# Single-residue changes in a nanobody against an HPF/RaiA family protein

The target was a ribosome-associated protein of the HPF/RaiA family from Chitinophagaceae. Its site comprised a face of β-strands, bearing both aromatic and charged side chains, and an adjoining acidic loop.

Target sequence: MNIEFQTPYKKVPEKLISLIRNEILEFSHLNKKISKAEVHMREDKDVIMGENIICDIWLTAHGDNIHIHSRAENFELSAKEAIKDLRKKVRQLLKKQSEKISA

Starting nanobody (VHH) sequence: QVQLVESGGGMVQPGGSLRLSCAASGFTFSSSLMSWVRRAPGKGPEWVSTITAKQGLTSYADSVKGRFTISRDNAKNTLYLQMNSLKPEDTALYYCARDLYGYGLSSHTHWGQGTQVTVSS

Predicted structure:
């Protein structure tokens, strides 16, 4: 399982990075086809007020890619929203796999 | 100074193929998320595809999945889009863009003049 981070220098606490890493590792335990993830966090300098912090997560499973894009007012919120959306998509993949087996 | 120069567009019949290129300079290409965006006549910008900097992970709009392939060559500072099984609805001006802002292609997002792709019989 390869998880790479690209974040602005010294703006994202290591505790938040560890939280994101652990959540993504939990997904790999649920689905062994998940092999790579890349997390990109950045500021949208065109947005002066509101949701100017972006978190993107790419997750790959044997050539199928899941992409989550989220925006929030800070790094913690944008990451939490991205993980929430990613969990939903991973659960949908597991549900489709279970339905395929029982048919 | 950021420069993005798209090329490789043209006219092609339905079912045909084209390969777009984007030459990048003025920034660290190998550390940047890169995307293709298109603008069809009378429409706003539509995200097409993104490729990540470190592991080359890709994502595609549903309308192009299985037909288009994004790739990059970090040694040449070049982004590519291979377009197969082209349809009339793929007719658009294609731009490469640095960094993904979701649906918000901002005034600070740099892109070039674009390359025209026209699919008609």
């Amino acid at each position: 399982m390869n998880i790479e981070f690209q974040t602005p220098y010294k703006k994202v606490p290591e505790k938040l990075i560890s939280l994101i890493r652990n959540e993504i590792l939990e997904f790999s335990h649920l689905n062994k086809k998940i092999s790579k993830a890349e997390v990109h966090m950045r500021e949208d300098k065109d947005v002066i007020m509101g949701e100017n912090i972006i978190c993107d997560i790419w997750l790959t499973a044997h050539g199928d890619n899941i992409h989550i894009h989220s925006r929030a007012e800070n790094f913690e919120l944008s990451a939490k929203e991205a993980i929430k959306d990613l969990r939903k998509k991973v659960r949908q993949l597991l549900k489709k796999q279970s339905e395929k087996i029982s048919a | 100074q950021v420069q993005l120069v798209e090329s490789g567009g043209g006219m092609v019949q339905p079912g045909g193929s084209l390969r777009l290129s984007c030459a990048a300079s003025g920034f660290t290409f190998s550390s940047s998320l890169m995307s293709w965006v298109r603008r069809a006549p009378g429409k706003g910008p539509e995200w097409v595809s993104t490729i990540t900097a470190k592991q080359g992970l890709t994502s595609y709009a549903d309308s192009v999945k299985g037909r288009f392939t994004i790739s990059r060559d970090n040694a040449k500072n070049t982004l590519y889009l291979q377009m197969n099984s082209l349809k009339p609805e793929d007719t658009a001006l294609y731009y490469c863009a640095r960094d993904l802002y979701g649906y918000g292609l901002s005034s600070h997002t740099h892109w070039g003049q674009g390359t025209q792709v026209t699919v008609s019989s």

None of these binders was made or assayed, and all structures and binding effects are predictions. Residues are numbered sequentially along each chain, without an antibody numbering scheme.

In the starting model, the binder's second complementarity-determining region (CDR2) lay across target Lys36, Ala37, Glu38 and Trp58 and extended to Asn65 and His67. CDR1 met target Gln6, His40 and Trp58, while CDR3 reached target Ile54 and the loop residue Asp46. Each design made one change to the running best, initially the starting nanobody, and was compared with it. Only changes with a predicted gain were carried forward.

## Gly56 to Asn

Changing binder Gly56 to Asn in CDR2 gave a predicted loss. The glycine had only grazed target Glu38, and the variant could not be placed reliably. A side chain may be hard to accommodate at this point in the loop.

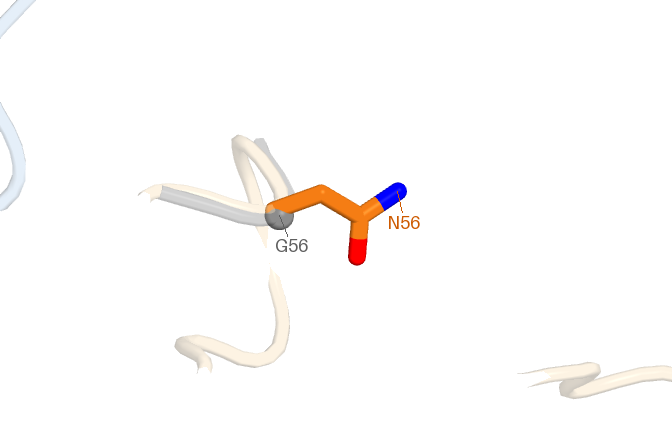
Gly56 to Asn, overlaid on the earlier pose, with the old residue gray and the new orange; target residues, blue in close-ups, are too distant to appear. Throughout, dashed lines are the polar contacts of just the one model drawn; the text counts only contacts that most of the models share.

## Lys54 to Leu

Binder Lys54 to Leu in CDR2 produced a predicted gain and became the running best. Leucine gave up the lysine's hydrogen bond to the backbone of target Phe5, but kept the packing and backbone hydrogen bond with Glu38 and added packing against Glu4. Elsewhere, binder Tyr101 gained contact with target Arg42. Despite the nearby acids, nonpolar contact with the glutamates' carbon chains may have been worth more than a positive charge.

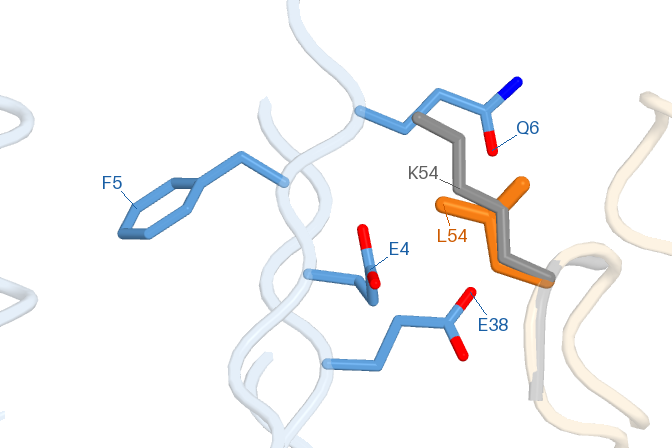
Lys54 to Leu beside target Glu4, Phe5, Gln6 and Glu38.

## Leu54 to Phe

A predicted loss followed the change of binder Leu54 to Phe. Leucine had rested against target Glu4 and Glu38, whereas the variant's pose was uncertain. Hydrophobicity alone was apparently insufficient, perhaps because a rigid ring fitted less well than a smaller aliphatic group.

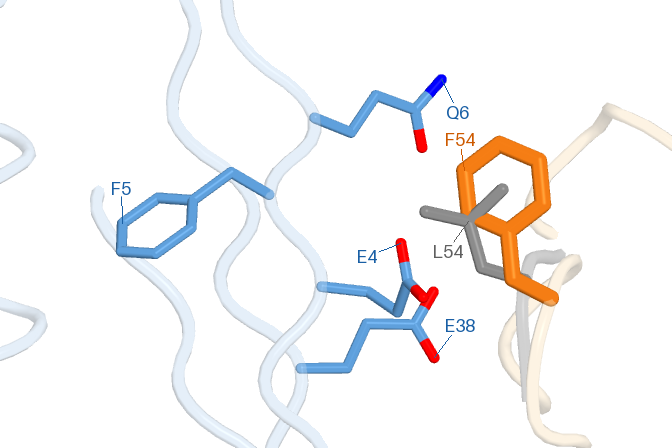
Leu54 to Phe with target Glu4, Phe5, Gln6 and Glu38.

## Ser59 to Asp

Binder Ser59 to Asp in CDR2 caused a large predicted loss. Serine had hydrogen-bonded to target Trp58 and His67 and packed against the latter; the variant had no dependable pose. A carboxylate cannot donate a hydrogen bond as a hydroxyl does, and may have been costly to bury beside these rings.

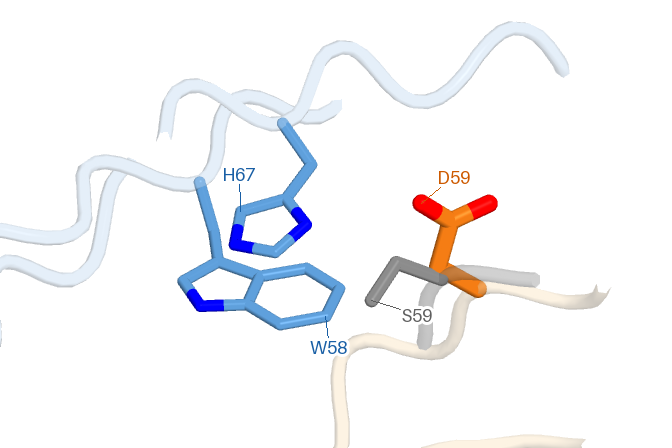
Ser59 to Asp near target Trp58 and His67.

## Gln55 to Asn

Shortening binder Gln55 to Asn in CDR2 led to a large predicted loss. Glutamine had packed against target Glu4, Lys36 and Glu38, hydrogen-bonding to the Ala37 backbone through its side chain and to Glu38 through its own backbone. The new contacts were unresolved, but an amide on a shorter arm may have failed to reach Ala37.

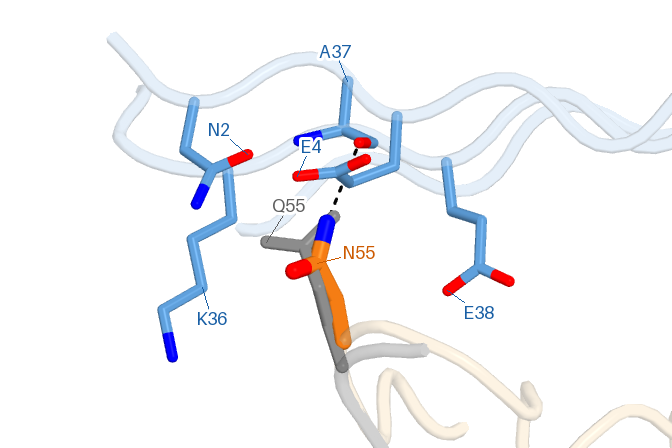
Gln55 to Asn among target Asn2, Glu4, Lys36, Ala37 and Glu38.

## Asp99 to Phe

In CDR3, binder Asp99 to Phe brought a large predicted loss. The aspartate had made no consistent contact with the target, and the variant lacked a reliable pose, so contacts did not explain the result.

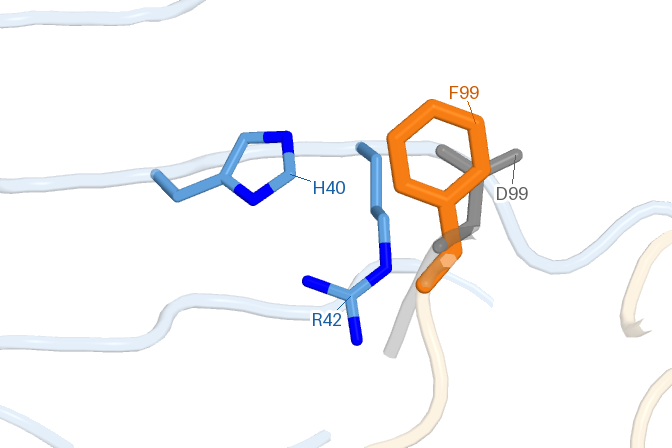
Asp99 to Phe with target His40 and Arg42.

## Thr50 to Arg

The predicted loss was large when binder Thr50, at the start of CDR2, was changed to Arg. Threonine had sat against target Trp58. No trustworthy placement emerged with arginine, whose long, charged side chain probably crowded the packing around that ring.

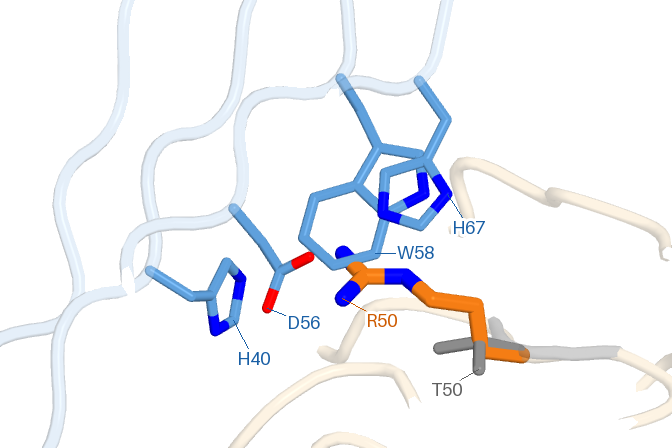
Thr50 to Arg, overlaid on the earlier pose, with target His40, Asp56, Trp58 and His67.

## Asp99 to Trp

Binder Asp99 to Trp resulted in a large predicted loss. There was no steady target contact to lose, and the new pose was uncertain. Together with the phenylalanine result, this suggested that the aspartate supported the shape of CDR3, or that the base of the loop had no room for a ring.

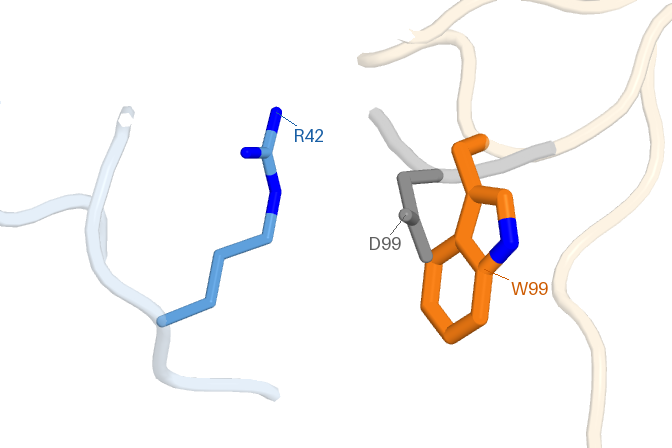
Asp99 to Trp with target Arg42.

## Leu57 to Tyr

Changing binder Leu57 to Tyr in CDR2 incurred a large predicted loss. Leucine had nestled against target Lys36, Ala37 and Trp58. The variant could not be positioned with confidence, possibly because the longer, flat tyrosine did not fit that space.

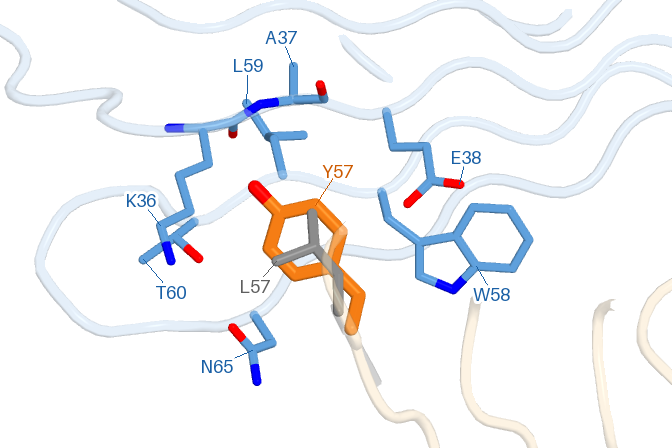
Leu57 to Tyr among target residues including Lys36, Ala37, Trp58 and Thr60.

## His108 to Ser

Binder His108 to Ser in CDR3 yielded a predicted gain and joined Leu54 in the running best. The histidine, though bonded to target Asp46 in the starting model, only brushed it in the Leu54 design. Serine formed a hydrogen bond to Asp46, suggesting that a small hydroxyl donor could approach the acidic loop more easily.

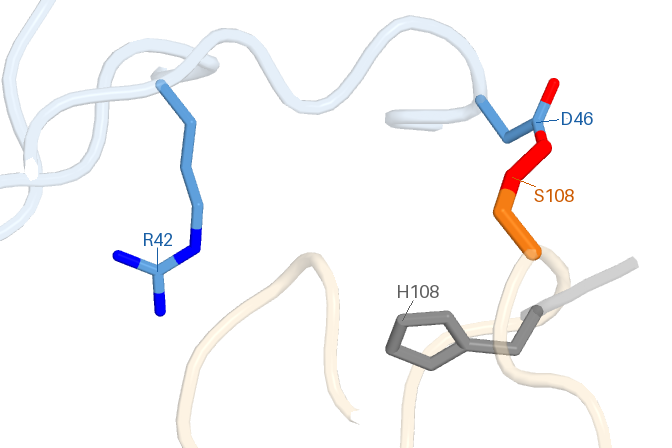
His108 to Ser beside target Arg42 and Asp46.

## Ser106 to Glu

A large predicted loss accompanied binder Ser106 to Glu in CDR3. Serine had made only marginal contact with target Asp44, and the variant's placement was unclear. Repulsion between the added carboxylate and target Asp44 and Asp46 was a plausible cause.

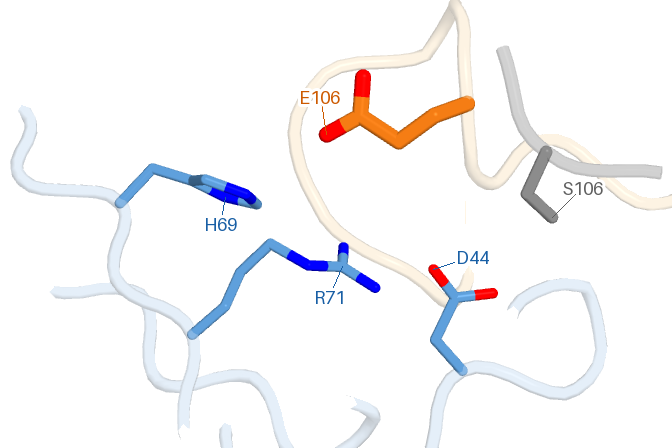
Ser106 to Glu with target Asp44, His69 and Arg71.

## Ala53 to Pro

Binder Ala53 to Pro in CDR2 gave a large predicted gain and was carried forward with Leu54 and Ser108. Alanine had skimmed target Gln6, Glu38 and His40, whereas proline packed against His40. Binder Leu57 also gained contact with target Thr60, and the backbone of binder Tyr101 gained a hydrogen bond to target Arg71. The proline ring may have both filled space beside the histidine and held CDR2 in a favorable shape.

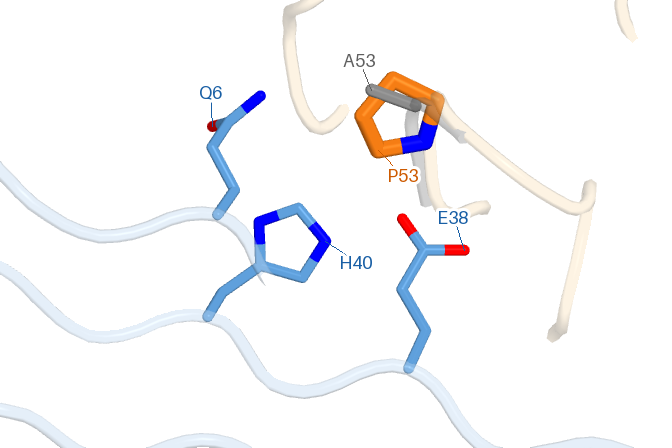
Ala53 to Pro near target Gln6, Glu38 and His40.

## Gly56 to Thr

With binder Gly56 changed to Thr, the design showed a large predicted loss. Glycine had scarcely contacted target Glu38, and threonine, like asparagine, left the pose in doubt. Both results suggested that the loop relied on glycine's small size or backbone freedom.

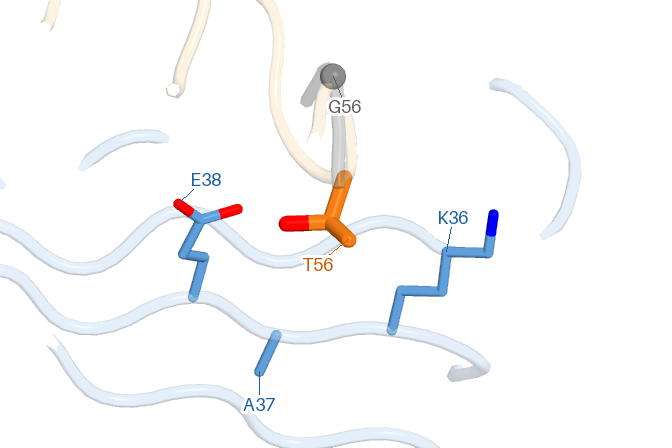
Gly56 to Thr, overlaid on the earlier pose, with target Lys36, Ala37 and Glu38.

## Thr52 to Lys

Binder Thr52 to Lys in CDR2 produced a large predicted loss. Threonine had hydrogen-bonded to target Glu38 and packed against Glu38 and Trp58. Although lysine could in principle pair with the glutamate, no convincing pose was obtained, and its side chain was probably too long for so close a contact.

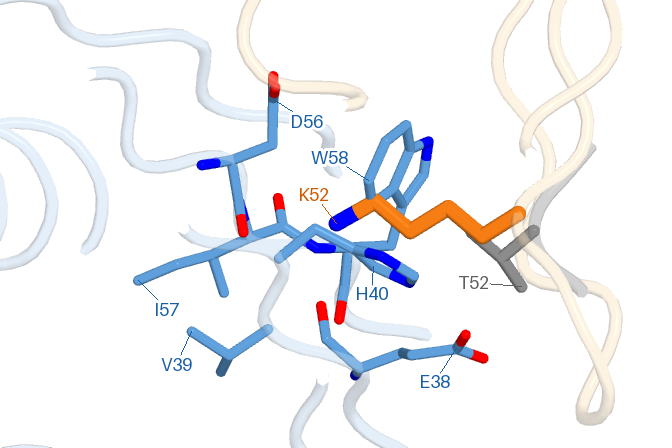
Thr52 to Lys, overlaid on the earlier pose, with target residues including Glu38, His40 and Trp58.

## Gly102 to Gln

Changing binder Gly102 to Gln in CDR3 caused a large predicted loss. Glancing contacts with target Arg42 and His69 gave way to an equally faint one with His67. Binder Leu100 lost its backbone hydrogen bond to target Arg42, and binder Tyr101 lost its contacts with target Asp44 and Lys45. New hydrogen bonds from binder Gln55 and Tyr101, to target Asn2 and His40 respectively, evidently did not compensate. The added side chain seemed to have displaced CDR3.

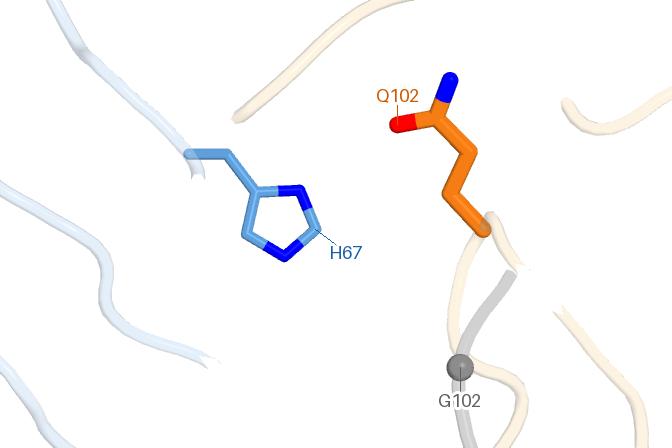
Gly102 to Gln near target His67, with the earlier binder overlaid on the new pose.

## Ser59 to Tyr

Enlarging binder Ser59 to Tyr brought a large predicted loss. Serine had bridged target Trp58 and His67 with hydrogen bonds, while the variant had no well-defined pose. Tyrosine carries its hydroxyl much farther out, so this result and that for aspartate pointed to a need for a small, neutral polar residue.

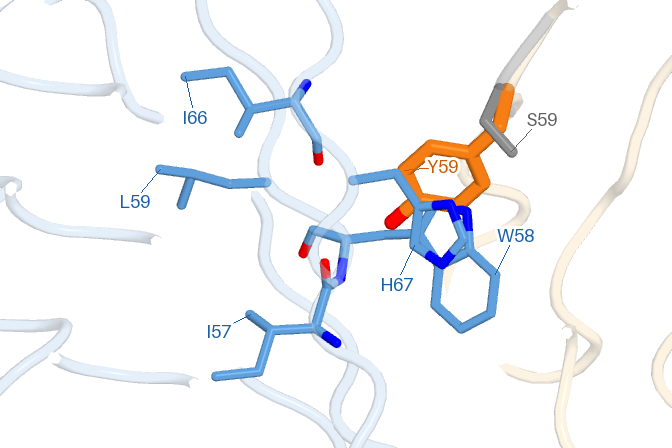
Ser59 to Tyr, overlaid on the earlier pose, with target residues including Trp58 and His67.

## Tyr101 to Arg

For binder Tyr101 to Arg in CDR3, the outcome was a large predicted loss. Tyrosine had packed against target Asp44, Asp46 and Ile54 and hydrogen-bonded to the Lys45 backbone, while its own backbone bonded to Arg71. Arginine made only a backbone hydrogen bond to target His69, although binder Ser106 and Ser107 gained bonds to target Asp46. The fit of the phenol ring appeared to matter more than a charge complementary to the loop.

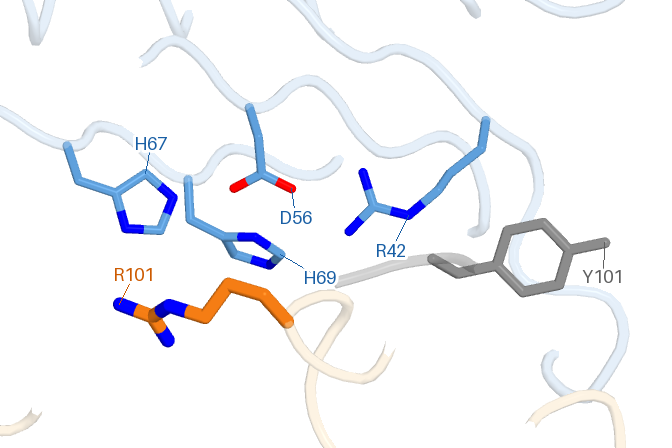
Tyr101 to Arg among target Arg42, Asp56, His67 and His69, with the earlier binder overlaid on the new pose.

## Leu33 to Pro

In CDR1, binder Leu33 to Pro led to a large predicted loss. Proline still packed against target His40 and Trp58, but binder Ser59 lost its bond to Trp58 and its packing with His67, and binder Leu100 lost its bond to target Arg42. Binder Tyr101 picked up contacts with target Arg42, Asp56 and Trp58. Proline, which lacks a backbone NH, may have distorted the local structure and shifted the surrounding interface.

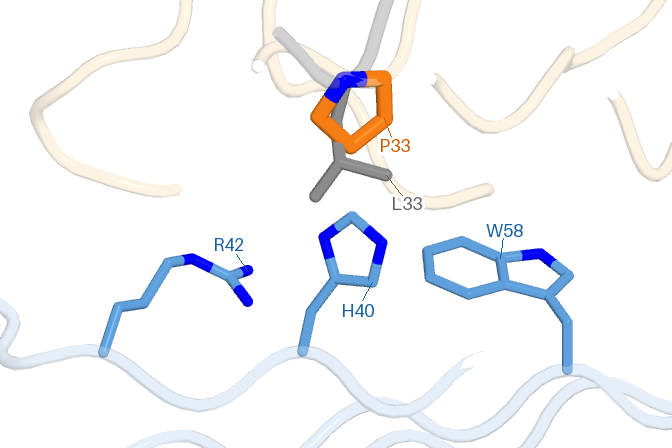
Leu33 to Pro beside target His40, Arg42 and Trp58.

## Gln55 to Phe

Binder Gln55 to Phe registered a predicted loss. Phenylalanine packed more broadly, against target Asn2, Glu4, Lys36, Ala37 and Glu38, and kept the backbone hydrogen bond to Glu38, but could not hydrogen-bond to Ala37. Binder Leu57 also lost contact with target Thr60, and binder Ser59 lost its bond to target Trp58. Considered alongside asparagine, this implied that both glutamine's reach and its amide mattered.

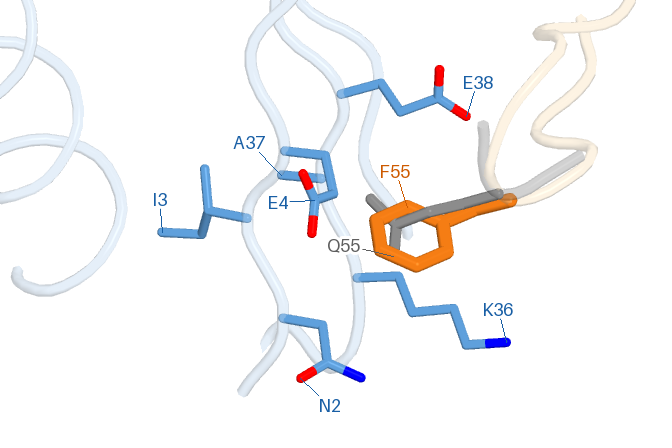
Gln55 to Phe among target residues including Asn2, Glu4, Lys36, Ala37 and Glu38.

## Ala53 to Pro, Lys54 to Leu and His108 to Ser together

The best design overall carried these three changes. It showed a large predicted gain over the starting nanobody, and its interface was modelled with confidence.

Final sequence: QVQLVESGGGMVQPGGSLRLSCAASGFTFSSSLMSWVRRAPGKGPEWVSTITPLQGLTSYADSVKGRFTISRDNAKNTLYLQMNSLKPEDTALYYCARDLYGYGLSSSTHWGQGTQVTVSS

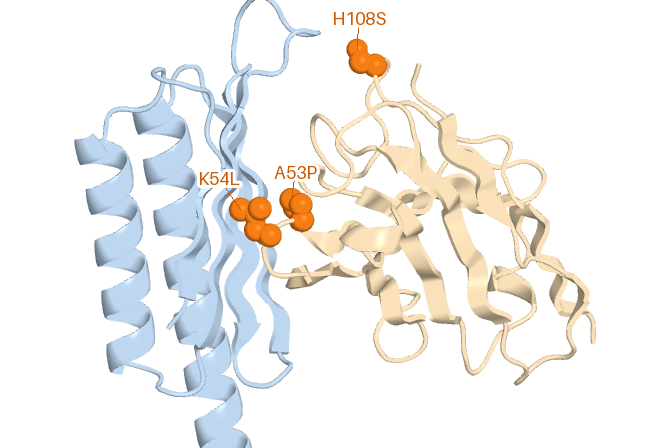
The final complex, with the target pale blue, the binder pale orange and the side chains that differ from the start as orange spheres.

On the target's strand face, the predictions favored a closely fitting CDR2 of uncharged residues. Binder Pro53 met target His40, the aliphatic Leu54 lay against target Glu4 and Glu38, and binder Leu57 and CDR1 Leu33 packed against target Trp58. Polar binder residues appeared to need a particular length: Thr52 to bond with target Glu38, Gln55 with the target Ala37 backbone, and Ser59 with target Trp58 and His67. Binder Ser31 and Thr58 bonded to target Gln6 and Asn65 respectively, but were not varied.

At the acidic loop, the predictions favored a tyrosine at binder position 101 and a small hydroxyl donor at 108. Binder Leu100, Tyr103 and Ser107, also not varied, supplied contacts with target Arg42, the His67 and His69 pair, and Asp46, respectively. Keeping binder Gly56, Asp99 and Gly102 was preferred despite their minimal target contact, probably for loop shape.

The predictions argued against aromatic rings at binder positions 54, 55, 57, 59 and 99, a shorter amide at 55, proline at 33, and acids at 59 and 106. They also disfavored long basic side chains at 50, 52, 54 and 101, which suggested that shape and hydrogen-bond geometry counted for more at this site than matching its acidic residues with positive charge.